# Side-chain changes in a minibinder against an IS200/IS605 family transposase

The target is a bacterial IS200/IS605 family transposase.

Target sequence: MSTYTQILYQIVFSTKNREQTLIKTGREELYKYIWGVLKNKNCHLYRIGGVSDHLHIITHLHPNISLASLIKDIKLASTDSIKKHNIFPSFNGWQDGYSAFTYSFSDKDRLIEYVKNQEEHHRKTTYIEELTELLKEHGVEYDPKYLL

Starting binder sequence: LKDLDNLPPGSPEYKKAVEDYEIEAQRLIKEGYERAVIIANIKGVIIPPSDKYITLHSNEYVNILVFKKQ

Here is the predicted structure of the unmutated complex.
Amino acid sequence: MSTYTQILYQIVFSTKNREQTLIKTGREELYKYIWGVLKNKNCHLYRIGGVSDHLHIITHLHPNISLASLIKDIKLASTDSIKKHNIFPSFNGWQDGYSAFTYSFSDKDRLIEYVKNQEEHHRKTTYIEELTELLKEHGVEYDPKYLL
Amino acid sequence: LKDLDNLPPGSPEYKKAVEDYEIEAQRLIKEGYERAVIIANIKGVIIPPSDKYITLHSNEYVNILVFKKQ
């Protein structure tokens, strides 16, 4: 019963043009607003983390809620909050687009740890390089020439 | 399921079509497929077909894949 509703999503999206605007001191406030959106849609948040140009959300998705609708609402609400409270003075919006990866619930603790360590991970890894790593983790074999 | 290649990118019709592909991916997971990968409107990632996954759609902006059970 609960097992078929415990599919975990890792949702990833970036700032417009991958601009480095999400300064560390503002992130906790941003994450609290995103948590509120998820709670209102009955999506249980497990972790939010990120760096200056993108973020990761680990959550279950309620079976009747569209991923696209959820992400739209998160982007709209967080944009309004950032502007109202001047959380990130240089913020120019989110990039259109997103990626999402599904996982079994048994991966929960590993995913939470991955998201907690985002600053360390991105010391030498760009957003696109991380996307490639996530694709490989999911079993997508690729040739570098397929990354345009 | 509509053909995304025939819709203006960014239009309401395009966004609805992407959402319909996402809903189909979720439906397949509920039916017992293993995992899904969803890349929506991220330029520069083209994922070729494979016998490891069903390709619901794939172009340079949208890749929606559903992995078969091993």

All structures here are computed, and every effect on binding is a prediction that no experiment has tested.

## The binder's first strand and the loop after it

Step 1 makes the change I47->W, which scores far below the starting design. In the binder's loop, I47 rests against target V140. With tryptophan the binder has no reliable placement, which suggests that the large ring does not fit there. The start remains the working design.

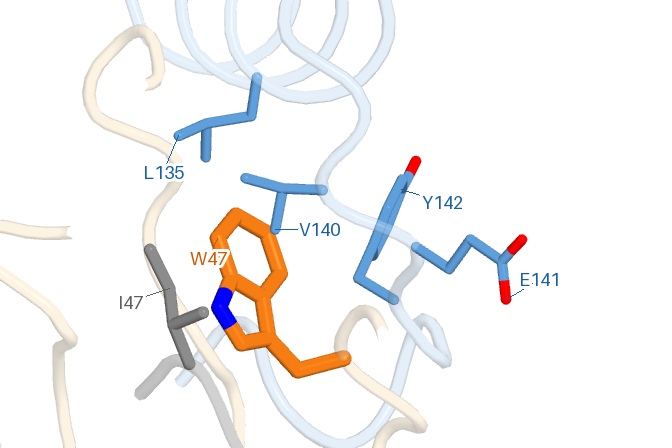
I47->W laid onto the earlier pose near target L135, V140, E141 and Y142, with the old side chain gray, the new one orange and target residues blue. Each close-up shows one of several predicted models, with close polar atoms joined by dashes; the text follows the consensus of the predictions, so the two can differ.

In step 2, A40->K + E60->P is expected to give a much weaker binder. A40, on the binder's first strand, pairs its backbone with target Y98 and lies against that residue, while binder E60 has no lasting contact. The variant cannot be placed with confidence, and either the long lysine or the rigid proline could be responsible.

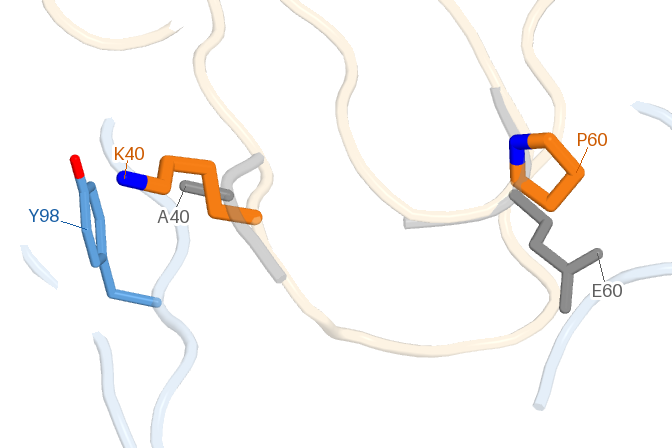
A40->K + E60->P, shown with target Y98.

Step 3, A40->E + L65->V, scores below the working design. Binder E40 keeps both the backbone bond and the packing with target Y98, and binder position 65 still only grazes target V140. Nearby binder residues even add contacts, so the contacts do not explain the decline.

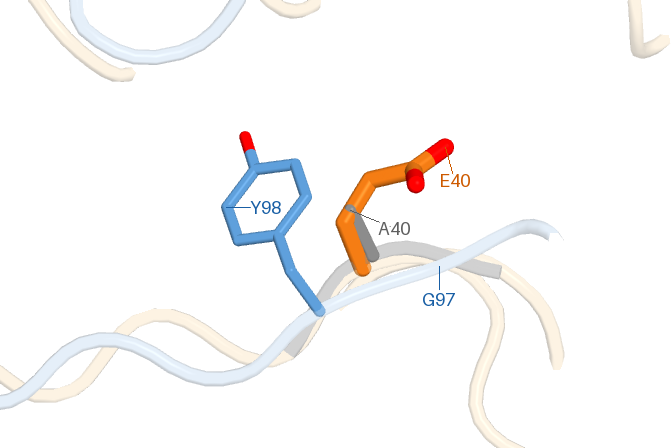
A40->E beside target G97 and Y98.

With P48->K, step 4 is expected to yield a stronger binder. The loop proline has no steady partner, whereas the lysine forms a backbone hydrogen bond with target E141 and lies along E141, Y142 and D143. Binder I46 also gains a backbone bond to target D143 and packing against Y146, though binder I39 leaves target L135. Proline lacks an amide hydrogen and restricts the backbone, so removing it may let the loop pair with the target. The positive charge may also suit the acidic neighbors. This variant becomes the working design.

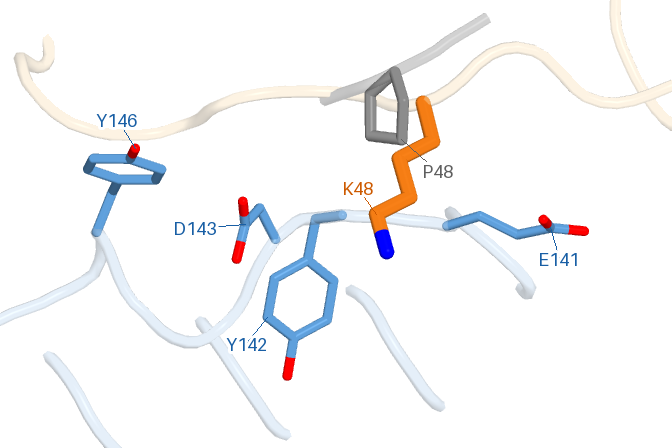
P48->K with target E141, Y142, D143 and Y146.

Step 5 tries I42->P and scores far below the working design. Binder I42, just past the first strand, covers target G97, Y98 and S99, but proline meets only D96. Farther away, the hydrogen bond from binder E19 to target S66 disappears. Proline probably removes useful packing and bends the loop as well.

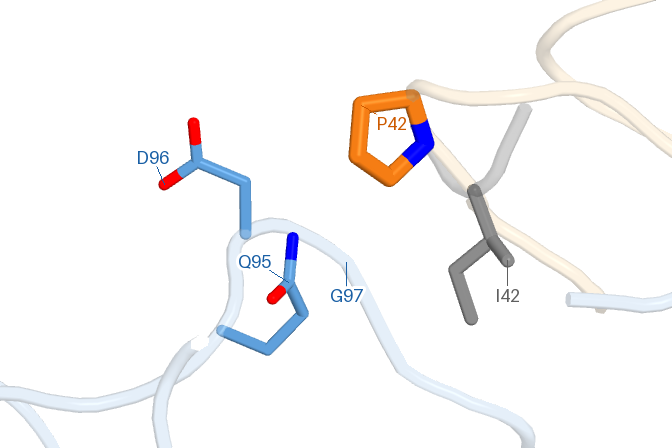
I42->P near target Q95, D96 and G97, with the old binder laid onto the new pose.

A much weaker binder is expected from step 6, K48->L + Y53->R. Binder K48 and Y53, the latter on the second strand, both hydrogen-bond to the backbone of target E141. No dependable complex emerges after the changes. Leucine could in principle keep a backbone bond, but its effect cannot be separated from the loss of the tyrosine.

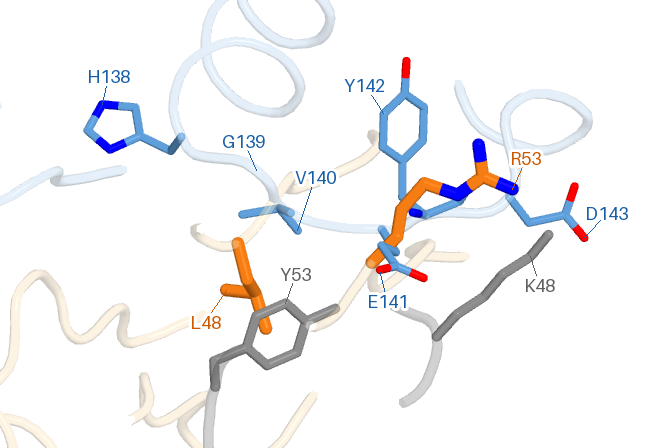
K48->L + Y53->R laid onto the earlier pose along target H138 through D143.

Step 7 combines I38->V + G44->Q and scores far below the working design. Binder I38 pairs with the backbone of target A100 and reaches target L67, while binder G44 only brushes target Y146 and L147. The variant's position on the target is uncertain. Valine may be too short, or the loop may need the flexibility of glycine.

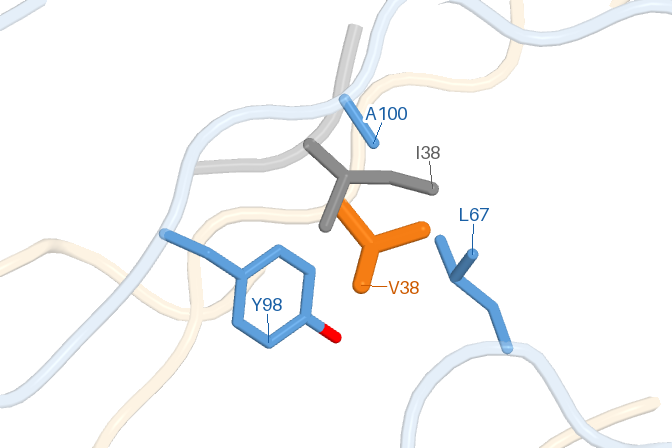
I38->V among target L67, Y98 and A100.

## Around target H138 and V140

In step 8, F67->Y is expected to make a weaker binder. F67, on the binder's third strand, lies across target H138, G139 and V140. Tyrosine adds hydrogen bonds to the backbone of H138 and V140 but keeps its packing only with H138. The new bonds apparently fail to repay the lost packing and the cost of taking a hydroxyl out of water.

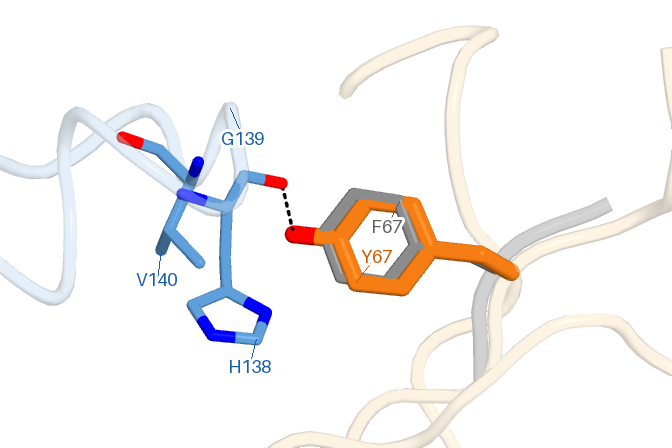
F67->Y against target H138, G139 and V140.

Step 9, I47->T, scores far below the working design. Isoleucine here touches target V140, and the smaller, polar threonine leaves the binder without a convincing pose. Since tryptophan also fares badly, this loop position seems to prefer a medium-sized hydrophobic side chain.

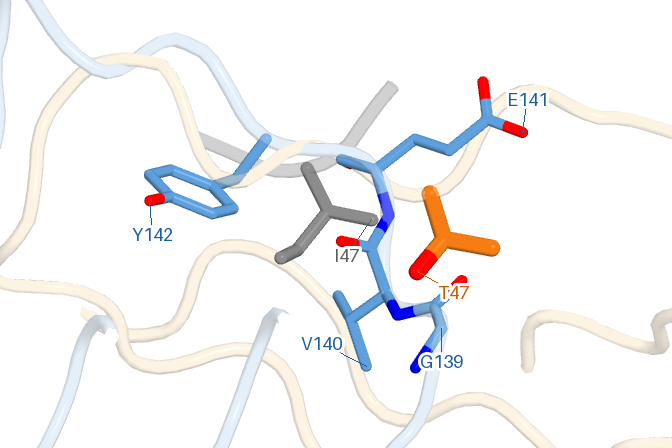
I47->T laid onto the earlier pose near target G139, V140, E141 and Y142.

## The binder's helix, first strand and adjoining loop

Step 10 introduces I23->L, which scores above the working design. On the binder's helix, I23 makes no consistent contact, but leucine reaches target S66. Binder E22 gains packing with target A68, and binder I39 with target S99, while binder I47 loses its contact with target V140. Leucine branches farther from the backbone and generally suits a helix better, so both reach and helix stability may contribute. The change is carried forward.

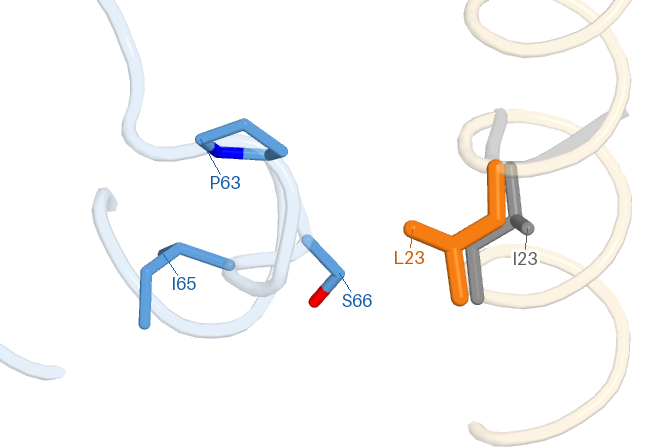
I23->L near target P63, I65 and S66.

Step 11 makes the same swap in the loop, I42->L, and the result is expected to be a weaker binder. Isoleucine sits against target G97, Y98 and S99, whereas leucine only skims D96, G97 and Y98. A new backbone bond between binder G44 and target L147 does not make up the difference. The two side chains are equal in size, so shape probably matters here.

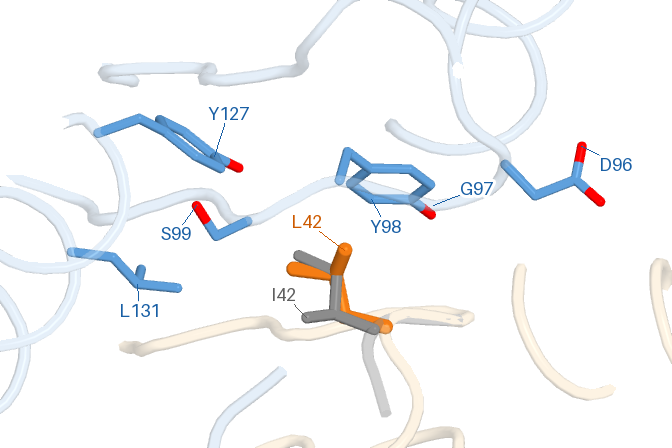
I42->L with target D96 through S99, Y127 and L131.

N41->V, in step 12, scores far below the working design. Both side chains make only glancing contact with target D96 and G97, so the local contacts explain little. Elsewhere the loop gains contacts, while binder E22 and L23 lose their packing with target A68 and S66. Asparagine tolerates backbone angles that valine disfavors, so it may support a turn that positions the binder.

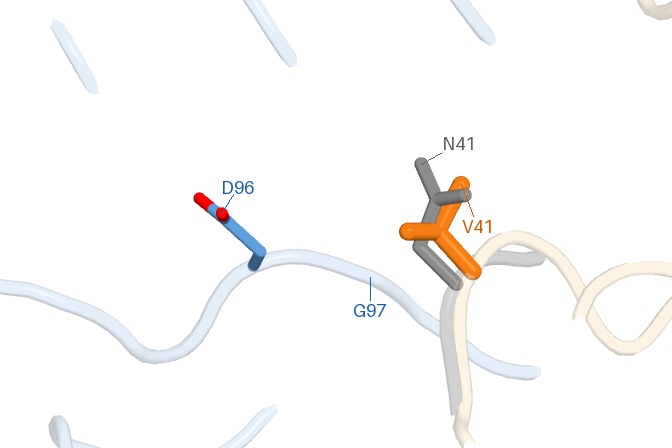
N41->V beside target D96 and G97.

Step 13, I39->Y + K48->W, is expected to produce a much weaker binder. Binder I39 contacts target S99 from the first strand, and binder K48 runs along target E141 to D143. With both replaced by aromatic residues, no trustworthy pose is found. Crowding at either site is plausible.

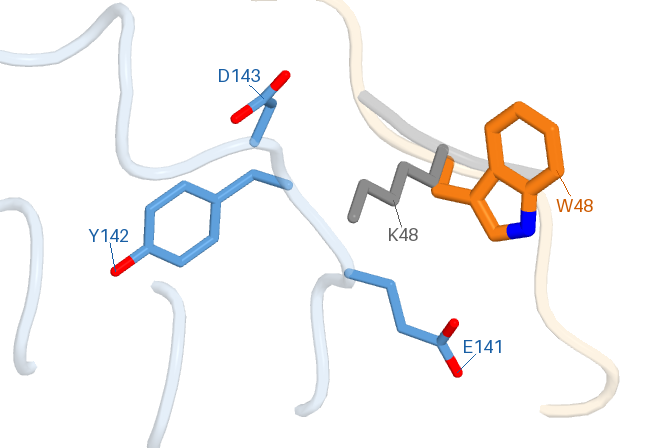
K48->W laid onto the earlier pose beside target E141, Y142 and D143.

In step 14, G44->W scores below the working design. The loop glycine hardly reaches target Y146 and L147, whereas tryptophan spreads over target I128, L131, T132, L135 and L147. Other contacts shift, and binder I46 loses its packing with target Y146. Covering this largely hydrophobic patch may come at the cost of a loop shape that glycine allows.

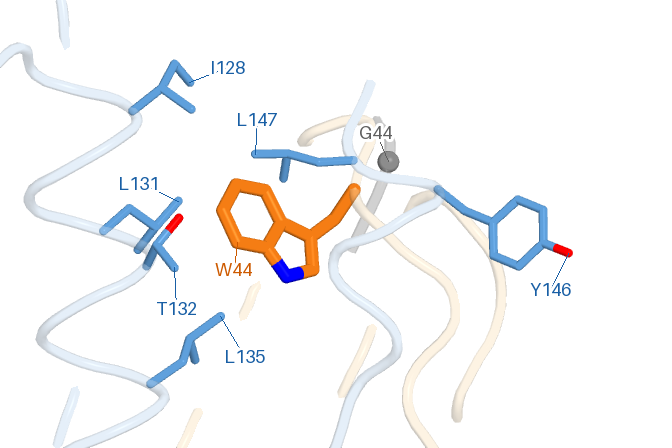
G44->W with target I128, L131, T132, L135, Y146 and L147.

## The patches around target L67 and H138

Step 15 pairs E22->I + R35->K, and the variant is expected to be a stronger binder. In the binder's helix, E22 touches target L67 and A68 and hydrogen-bonds to Y98 and the backbone of A68. Isoleucine gives up those bonds and nestles against L67 and Y98. Binder Q26 gains packing and a hydrogen bond with target L67, as binder I38 loses its contact there.

On the first strand, binder K35 keeps the packing and hydrogen bond that arginine makes with target H138. A nonpolar side chain may suit the L67 and Y98 patch better than a carboxylate, but neither change is tested alone. Both enter the working design.

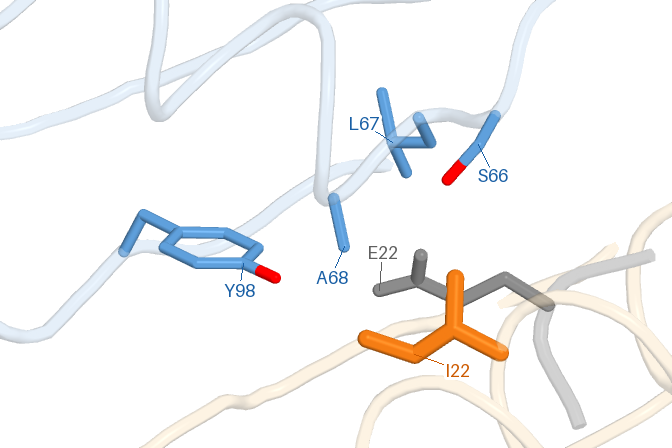
E22->I among target S66, L67, A68 and Y98.

Step 16, Q26->W + A36->N, scores far below the working design. Binder Q26 hydrogen-bonds to the backbone of target I65 and L67, and the backbone of binder A36 bonds to target T102. The variant has no well-defined placement. Tryptophan cannot reproduce the bonding pattern of the glutamine amide, and asparagine may disturb the strand, so either could be at fault.

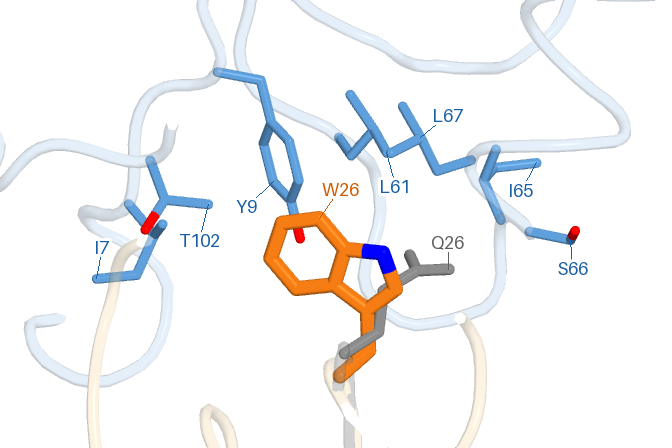
Q26->W laid onto the earlier pose among target I7, Y9, L61, I65, S66, L67 and T102.

Step 17 repeats F67->Y on the current working design and scores below it. Tyrosine again bonds to the backbone of target H138 and V140, this time losing all the ring's packing against H138, G139 and V140. The same outcome in two backgrounds supports a preference for the nonpolar ring.

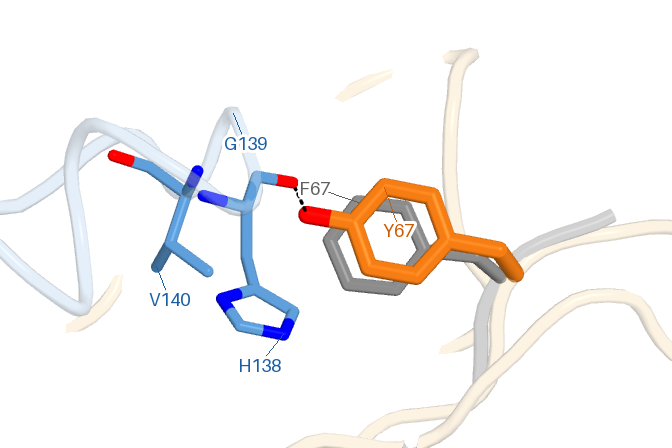
F67->Y beside target H138, G139 and V140.

In step 18, E19->K + V37->A is expected to give a much weaker binder. On the helix, lysine contacts target S66 where glutamate contacts A68. On the first strand, valine touches target F101, H138 and V140, but alanine reaches only F101. Binder Q26 also loses its bonds to target I65 and L67. A gap beside the strand, a shifted helix or both could account for the result.

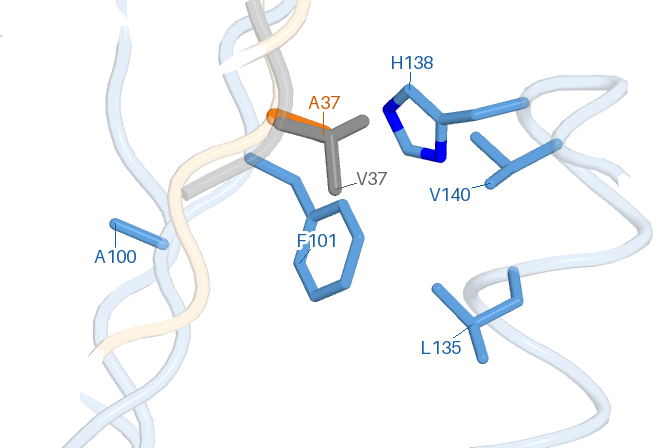
V37->A among target A100, F101, L135, H138 and V140.

## The whole interface

The best design is the one from step 15. It carries E22->I + I23->L + R35->K + P48->K, has a confidently modeled interface and is expected to be a much stronger binder than the start.

Final binder sequence: LKDLDNLPPGSPEYKKAVEDYILEAQRLIKEGYEKAVIIANIKGVIIKPSDKYITLHSNEYVNILVFKKQ

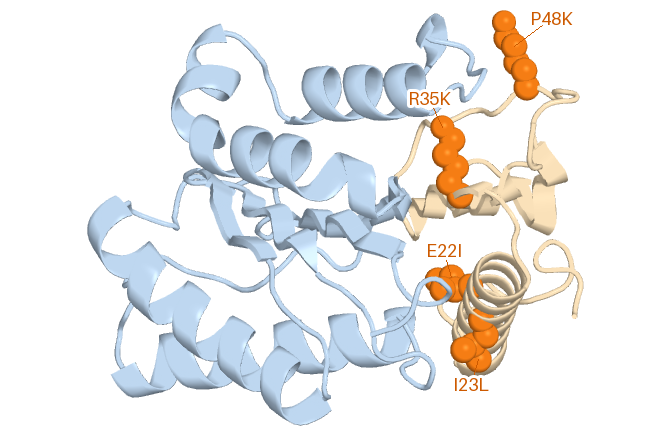
The whole final complex, with the target pale blue, the binder pale orange and the side chains that differ from the start as orange spheres.

The predictions favor a binder that pairs backbone to backbone with two stretches of this target. Binder A36, I38 and A40 meet target T102, A100 and Y98, while binder I46 and K48 meet target D143 and E141, with lysine preferred over proline at 48. Around these bonds they favor well-fitted nonpolar side chains: binder I42 against target G97 and Y98, binder F67 across target H138 to V140, and probably binder V37 by target F101. Isoleucine is also preferred at binder position 47, perhaps to support the loop, since its direct contact does not persist.

On the binder's helix, the favored set is L23 at target S66, I22 at target L67 and Y98, and a Q26 amide facing the target backbone, although only L23 is tested alone. The predictions argue against proline or leucine at binder position 42, valine at 41, tryptophan at 44, a bulky or small polar residue at 47, and tyrosine at 67, even where such a change adds contacts.